# A nanobody against the molybdopterin synthase sulfur carrier subunit

The target was the molybdopterin synthase sulfur carrier subunit from Thermocladium.

Target sequence: MRIKVWFLATLFNLAGDLWINMAVPDGATINDLLQAISNIKPAVIHAVMDGERLKRDYIITVNGRDIAFLSGSMTVLREGDEVAIFPSLILS

Starting nanobody, numbered sequentially along the chain: QVQLVESGGGSVQAGGSLRLSCAASGRTFRLTYVAWFRQAPGKERENVAVIEWSSGDTYYAESVKGRFTISRDNAKNTVYLQMNSLKPEDTAVYYCAAYEWDRYGSSLKYTNDYWGQGTQVTVSS

Computed backbone of the complex, before any changes:
Amino acid sequence: MRIKVWFLATLFNLAGDLWINMAVPDGATINDLLQAISNIKPAVIHAVMDGERLKRDYIITVNGRDIAFLSGSMTVLREGDEVAIFPSLILS
Amino acid sequence: QVQLVESGGGSVQAGGSLRLSCAASGRTFRLTYVAWFRQAPGKERENVAVIEWSSGDTYYAESVKGRFTISRDNAKNTVYLQMNSLKPEDTAVYYCAAYEWDRYGSSLKYTNDYWGQGTQVTVSS
């Protein structure tokens, strides 16, 4: 399935792209997506992750909803979902 | 409805400067990112610079840092790309794009995008 991933604010500098299309297996989670991103944009993952946890300074949304209000890293993705990764400070 | 029109492209010798404009018709509301992209023949399109309209925060690709400056003029609804110290490898069609986002508390949702037609920049040695 195809997922659009956005790298906003300072993450644009690390990613070199404002957004990309990612192909992931059907039933993939946010955790699976983060692993797929690490294969092509490791600097982004290094900046936003501490081990297997998203750093508090960063937010991930699926179709505009913060994954903290979904199933966190176990949130299941669907075809055509839009995932945004950004520093939390852009909301303040 | 937003329409984007790029201008300011042309031919220049290496080391020269050009200023691109991306004029938006209509209103830009909420969180909006305006990006410059470029695409050389036979190559993939690449991001060059991004500005967040409301804050004025700017972000650059490493290949243009220190040489290019993205800016905005709120009164003219226009984004600029000042390109200094141009190199032959900067030769490309330059596109602007606007990406609109809605913000509710901790939620941030992409809603629309708009693209310009492109403007040619040619840098000769």

All structures and binding changes described here were computed, and none was measured in the lab.

## The CDR2 and CDR3 contacts

The first variant, Tyr59Asn + Ser107Gly, was predicted to match the starting design, which remained the reference. In CDR2, Tyr59 had lain across the target's Ala9, Thr10, Phe12 and Asn13. Asparagine instead touched Phe12 and Gly16 and hydrogen-bonded to the Phe12 backbone, while binder Tyr60 lost its bond to Asn13. Position 107 only grazed the target with either residue, and the gains and losses may have cancelled.

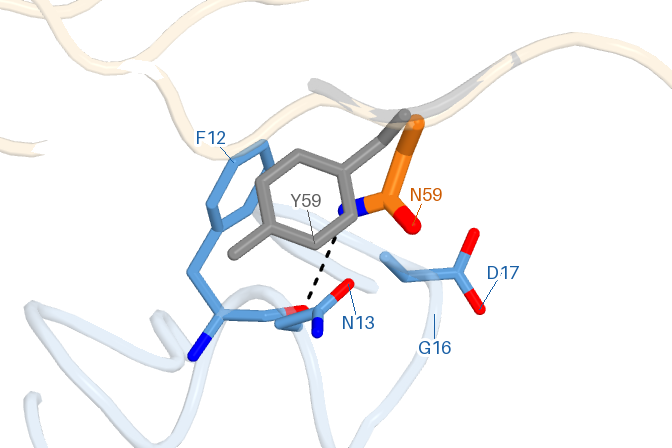
Tyr59Asn near target Phe12, Asn13, Gly16 and Asp17, with the old binder laid onto the new pose (old side chain gray, new one orange, target residues blue). In every panel, a dashed line is a polar contact in that particular model; the description keeps to bonds found in a majority of the models.

With Tyr99Ser present, the modelled hold on the target loosened. This CDR3 tyrosine had packed against the target's Trp6 and Leu18 and hydrogen-bonded to Trp19. The variant could not be placed reliably, probably because serine is too short to fill that space or reach the same partner.

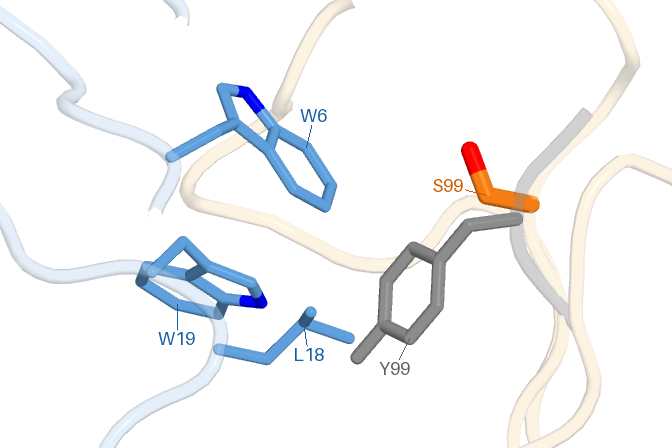
Tyr99Ser laid onto the earlier design's pose, beside target Trp6, Leu18 and Trp19.

Engineered into the reference, Ser106Asp left predicted binding about the same and was not kept. The serine had only brushed the target's Ile59, Asp66, Phe69 and Leu91, and aspartate stayed marginally in touch with Ile59 and Leu91. So peripheral a position could apparently accommodate a charge in this pose.

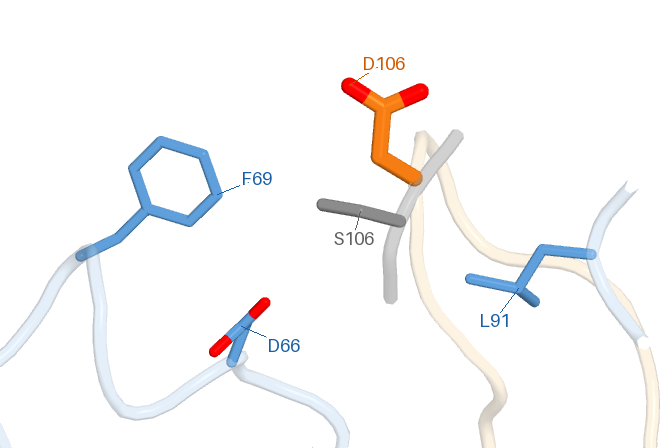
Ser106Asp with target Asp66, Phe69 and Leu91.

The variant carrying Trp101Ser + Lys109Asn underperformed the reference in predicted binding. Binder Trp101 had covered the target's Trp6, Leu8 and Ala84, and Lys109 had rested against Gly64. No dependable pose emerged. Stripping a large ring from a hydrophobic patch seemed the likelier cause, but the two effects could not be separated.

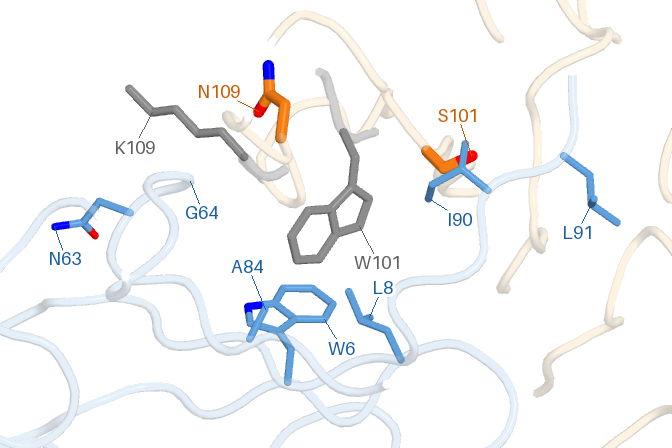
Trp101Ser + Lys109Asn among target residues including Trp6, Leu8, Gly64 and Ala84.

## CDR1 and the middle of CDR3

With Ala35Ile in CDR1, the predicted grip held steady, and the reference stayed as it was. Isoleucine, like alanine, made only glancing contact with the target's Leu18, so the extra bulk bought little. Binder Tyr33 picked up the target's Ala9 and Leu18, while framework Asn47 lost Phe12.

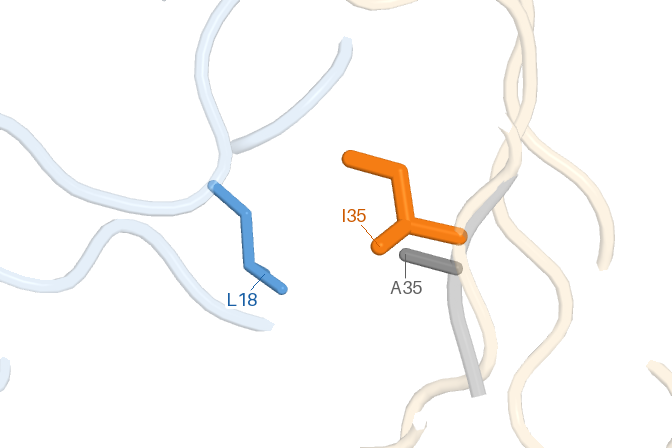
Ala35Ile next to target Leu18.

Introducing Gly105Leu + Ser106Asn preserved modelled binding without improving it, and neither was retained. Gly105 had skimmed the target's Leu91, but leucine found no consistent partner, and Asn106 only brushed Ile59 and Leu91. A hydrophobic side chain presumably offers little unless it has a surface to bury against.

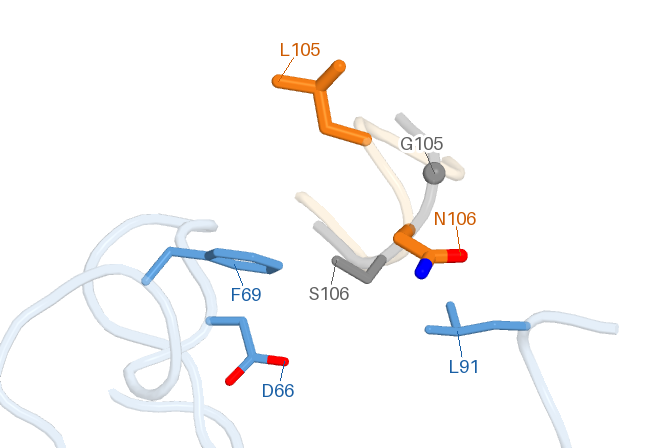
Gly105Leu + Ser106Asn near target Asp66, Phe69 and Leu91.

The Tyr33Gly + Leu108Ile variant fell short of the reference in predicted binding. Binder Tyr33 had packed on the target's Leu8, while Leu108 had nestled against Phe86 and Leu91 and made a backbone-to-backbone hydrogen bond with Gly64. The variant had no trustworthy pose. Glycine removes a side chain altogether, and isoleucine branches close to the main chain, so either could have been responsible.

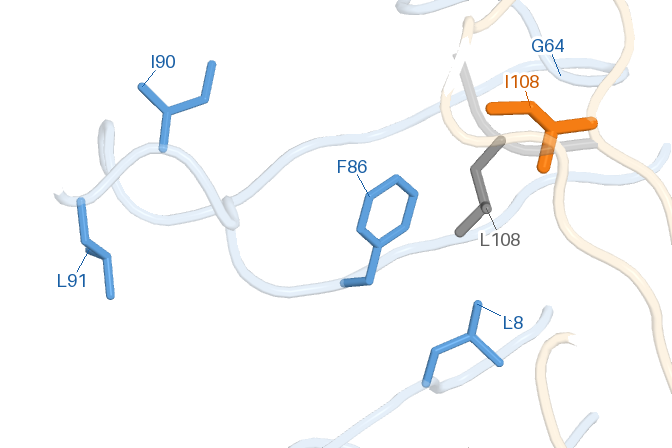
Leu108Ile with target Leu8, Gly64, Phe86, Ile90 and Leu91.

With Trp101Phe + Ser107Gly in place, the computed hold tightened, and this variant became the reference. Phenylalanine kept the packing on the target's Trp6 and Leu8 while giving up Ala84. Gly107 made only slight contacts, but its neighbour Ser106 now packed against and hydrogen-bonded to the target's Asp66. A smaller ring and a more pliable loop may have let CDR3 settle better. Ser107Gly had brought no net gain alongside Tyr59Asn, but neither substitution here was tested alone.

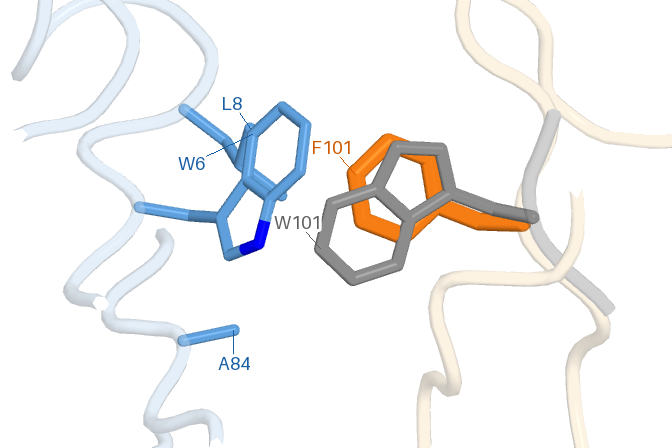
Trp101Phe against target Trp6, Leu8 and Ala84.

Engineered into this new reference, Tyr33Leu strengthened predicted binding and was carried forward. Where tyrosine had touched the target's Leu8, leucine packed on Leu91, as binder Leu31 and Phe101 now also did. Binder Arg103 traded its Leu91 contact for a hydrogen bond to the backbone of the target's Ser88. The smaller aliphatic side chain seemed to allow a hydrophobic cluster to gather around Leu91.

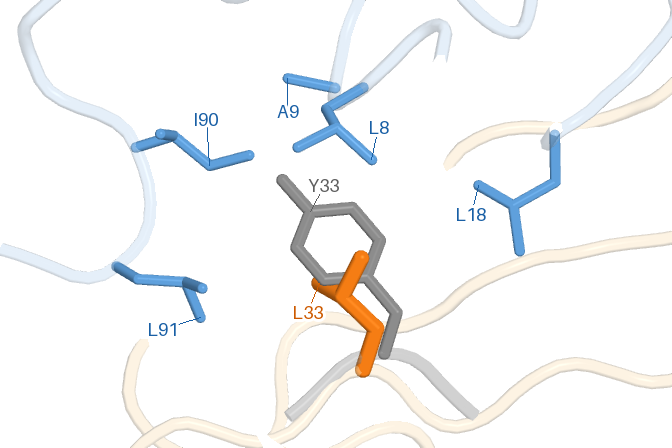
Tyr33Leu among target Leu8, Ala9, Leu18, Ile90 and Leu91.

The variant bearing Gly107Leu was predicted to bind far more weakly than the reference. Glycine had sat lightly against the target's Thr61 and Gly64, and with leucine no convincing pose was found. Since serine had also been tolerated here, the likely explanation was a lack of room for a bulky side chain where CDR3 approached the target.

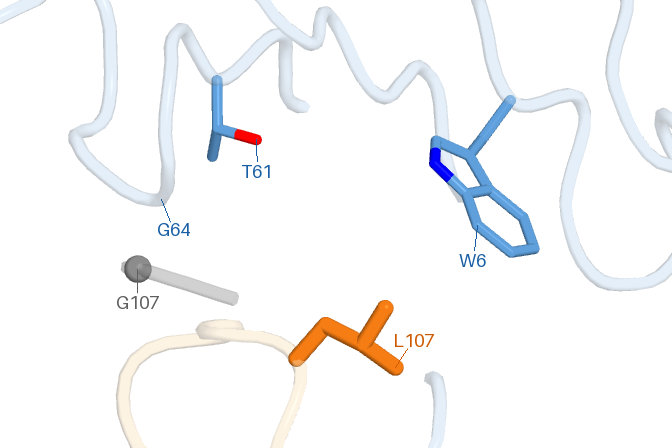
Gly107Leu laid onto the earlier design's pose, near target Trp6, Thr61 and Gly64.

## The target's strands and the Phe12 patch

With Ser55Gly + Tyr110His present, the modelled hold tightened greatly, and both passed into the reference. Position 55 in CDR2 had no stable contact before or after. Tyr110 had been packing on the target's Trp6, and histidine kept that contact while also packing against and hydrogen-bonding to Glu82. Binder Asp113 formed a salt bridge with the target's Lys4, whereas Leu31, Leu33 and Phe101 all let go of Leu91. A compact polar ring plausibly suited the charged residues beside Trp6, although a contribution from Gly55 could not be excluded.

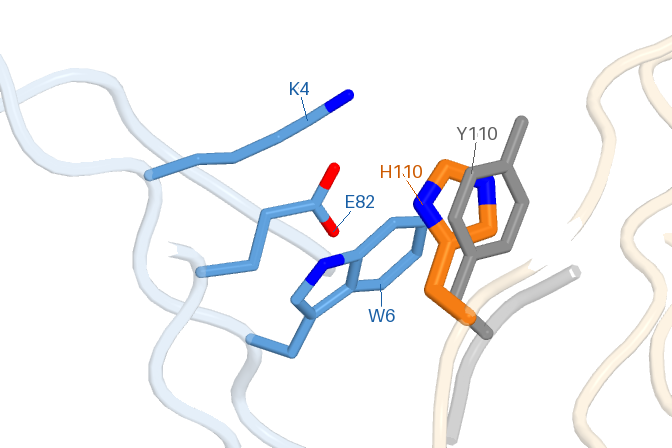
Tyr110His with target Lys4, Trp6 and Glu82.

Introduced into CDR2, Val50Gln weakened predicted binding. Valine had packed on both Phe12 and Leu18 of the target, and glutamine kept only Phe12. Binder Tyr59 also lost the target's Asn13, and a new hydrogen bond from binder Tyr104 to the Gly64 backbone evidently did not compensate. A polar amide was probably a poor fit between hydrophobic side chains.

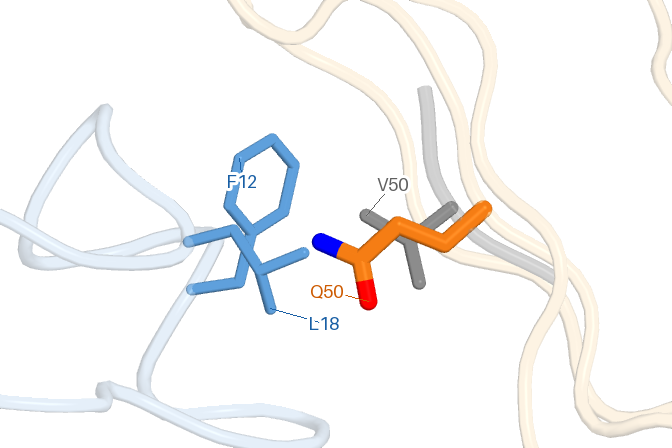
Val50Gln beside target Phe12 and Leu18.

## CDR3 and its neighbours in CDR2

The Tyr59Phe + Arg103Asp variant fell far below the reference in computed binding. Phenylalanine reproduced the tyrosine's packing on the target's Ala9, Thr10, Phe12 and Asn13. Arg103, by then back against the target's Leu91, gave way to an aspartate with no lasting contact. Further along CDR3, Ser106 lost the target's Asp66, and Leu108 lost its backbone hydrogen bond to Thr61. That pattern pointed toward position 103, without isolating it.

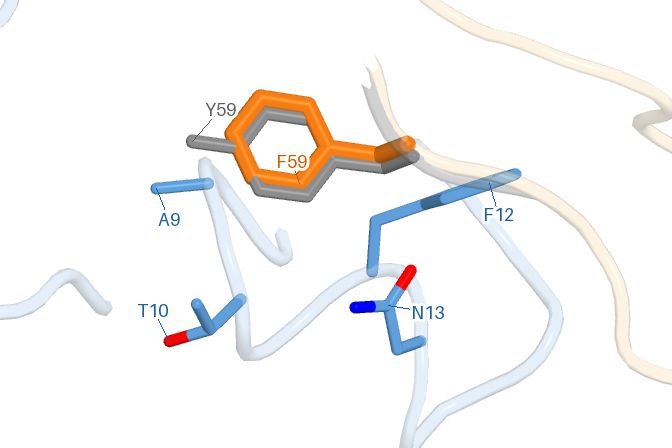
Tyr59Phe against target Ala9, Thr10, Phe12 and Asn13.

With Arg103Pro alone, the predicted hold loosened sharply. Proline also failed to keep the contact with the target's Leu91, and again binder Ser106 stopped packing on Asp66 and Leu108 lost its bond to Thr61. Neither aspartate nor proline offers arginine's long aliphatic stem, which may both have covered Leu91 and helped hold the loop in shape.

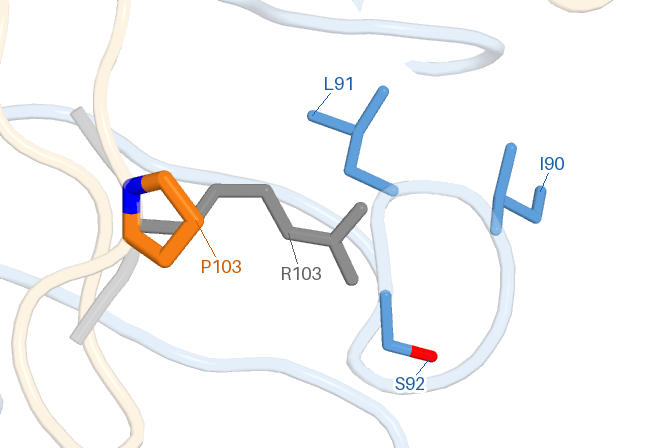
Arg103Pro near target Ile90, Leu91 and Ser92.

Engineered into the reference, Glu52Gln + Tyr99Arg greatly weakened modelled binding and left the pose unresolved. Binder Glu52 had only grazed the target's Ala9 and Ile90, whereas Tyr99 had engaged Trp6, Leu18 and Trp19. Given the earlier result with serine, loss of the aromatic ring was the natural suspect, though Gln52 may have contributed.

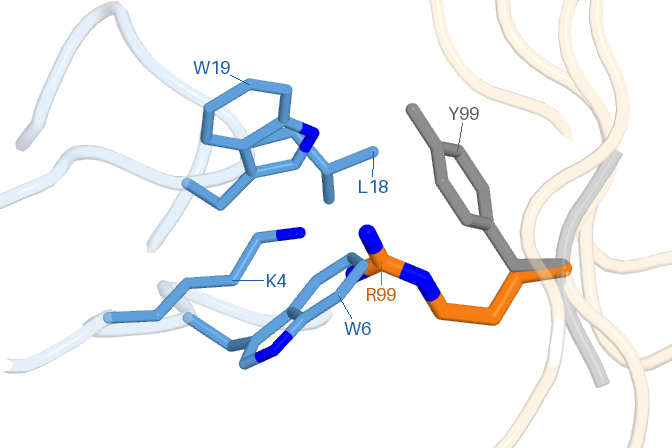
Tyr99Arg laid onto the earlier design's pose, with target Lys4, Trp6, Leu18 and Trp19.

The variant with Tyr59Phe + Gly105Leu underperformed the reference in predicted binding and was set aside. Phe59 again kept the tyrosine's contacts, and Leu105, like glycine, merely skimmed the target's Leu91. However, binder Ser106 lost the target's Asp66, and Leu108 lost its backbone bond with Gly64. Leu105 had been tolerated earlier alongside Asn106, so it may have interfered only once Ser106 had engaged Asp66. A cost from losing the Tyr59 hydroxyl also remained possible.

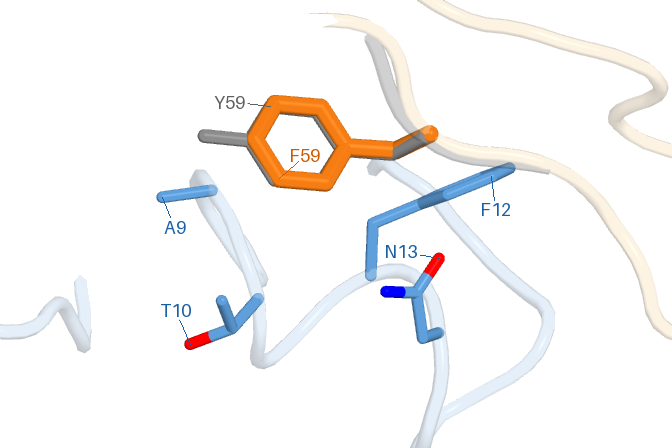
Tyr59Phe with target Ala9, Thr10, Phe12 and Asn13.

## The interface as a whole

The best design carried Tyr33Leu + Ser55Gly + Trp101Phe + Ser107Gly + Tyr110His. It was predicted to bind far better than the starting nanobody, and its interface was modelled with confidence.

Final sequence: QVQLVESGGGSVQAGGSLRLSCAASGRTFRLTLVAWFRQAPGKERENVAVIEWSGGDTYYAESVKGRFTISRDNAKNTVYLQMNSLKPEDTAVYYCAAYEFDRYGSGLKHTNDYWGQGTQVTVSS

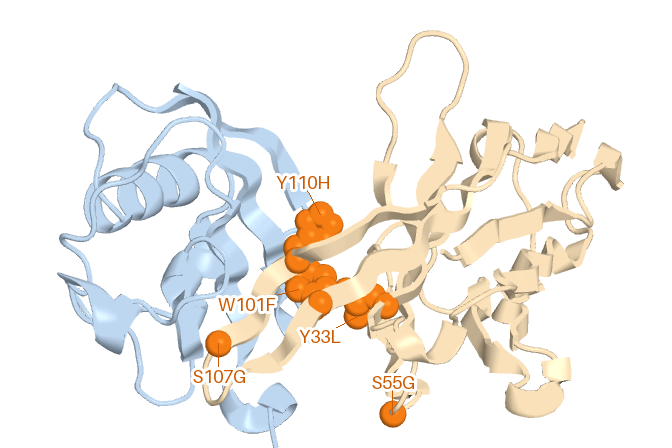
The whole final complex, with the target pale blue, the binder pale orange and the side chains that differ from the start as orange spheres.

The predictions favored a binder that covered the hydrophobic face around the target's Trp6, Leu8 and Leu18 with aromatic rings: tyrosine at 99, which also bonded to Trp19, and phenylalanine at 101. At the charged edge, the preferred design paired binder His110 with the target's Glu82 and binder Asp113 with Lys4. The Phe12 patch suited a compact hydrophobic residue such as Val50, flanked by binder Asn47, Tyr59 and Tyr60. Leucine was favored over tyrosine at 33, although its Leu91 contact did not persist.

The middle of CDR3 appeared to depend on shape. The models favored Arg103 against the target's Leu91, Ser106 bonded to Asp66, and a very small residue at 107. Leu108 lay on the target's Phe86 and Leu91, with its backbone bonded to Thr61 and Gly64.

The predictions argued most directly against serine at 99, glutamine at 50, proline at 103 and leucine at 107. Paired substitutions also counselled caution with arginine at 99, aspartate at 103, and very small residues at 33 or 101. Extra bulk at 35 or 105 brought no predicted benefit.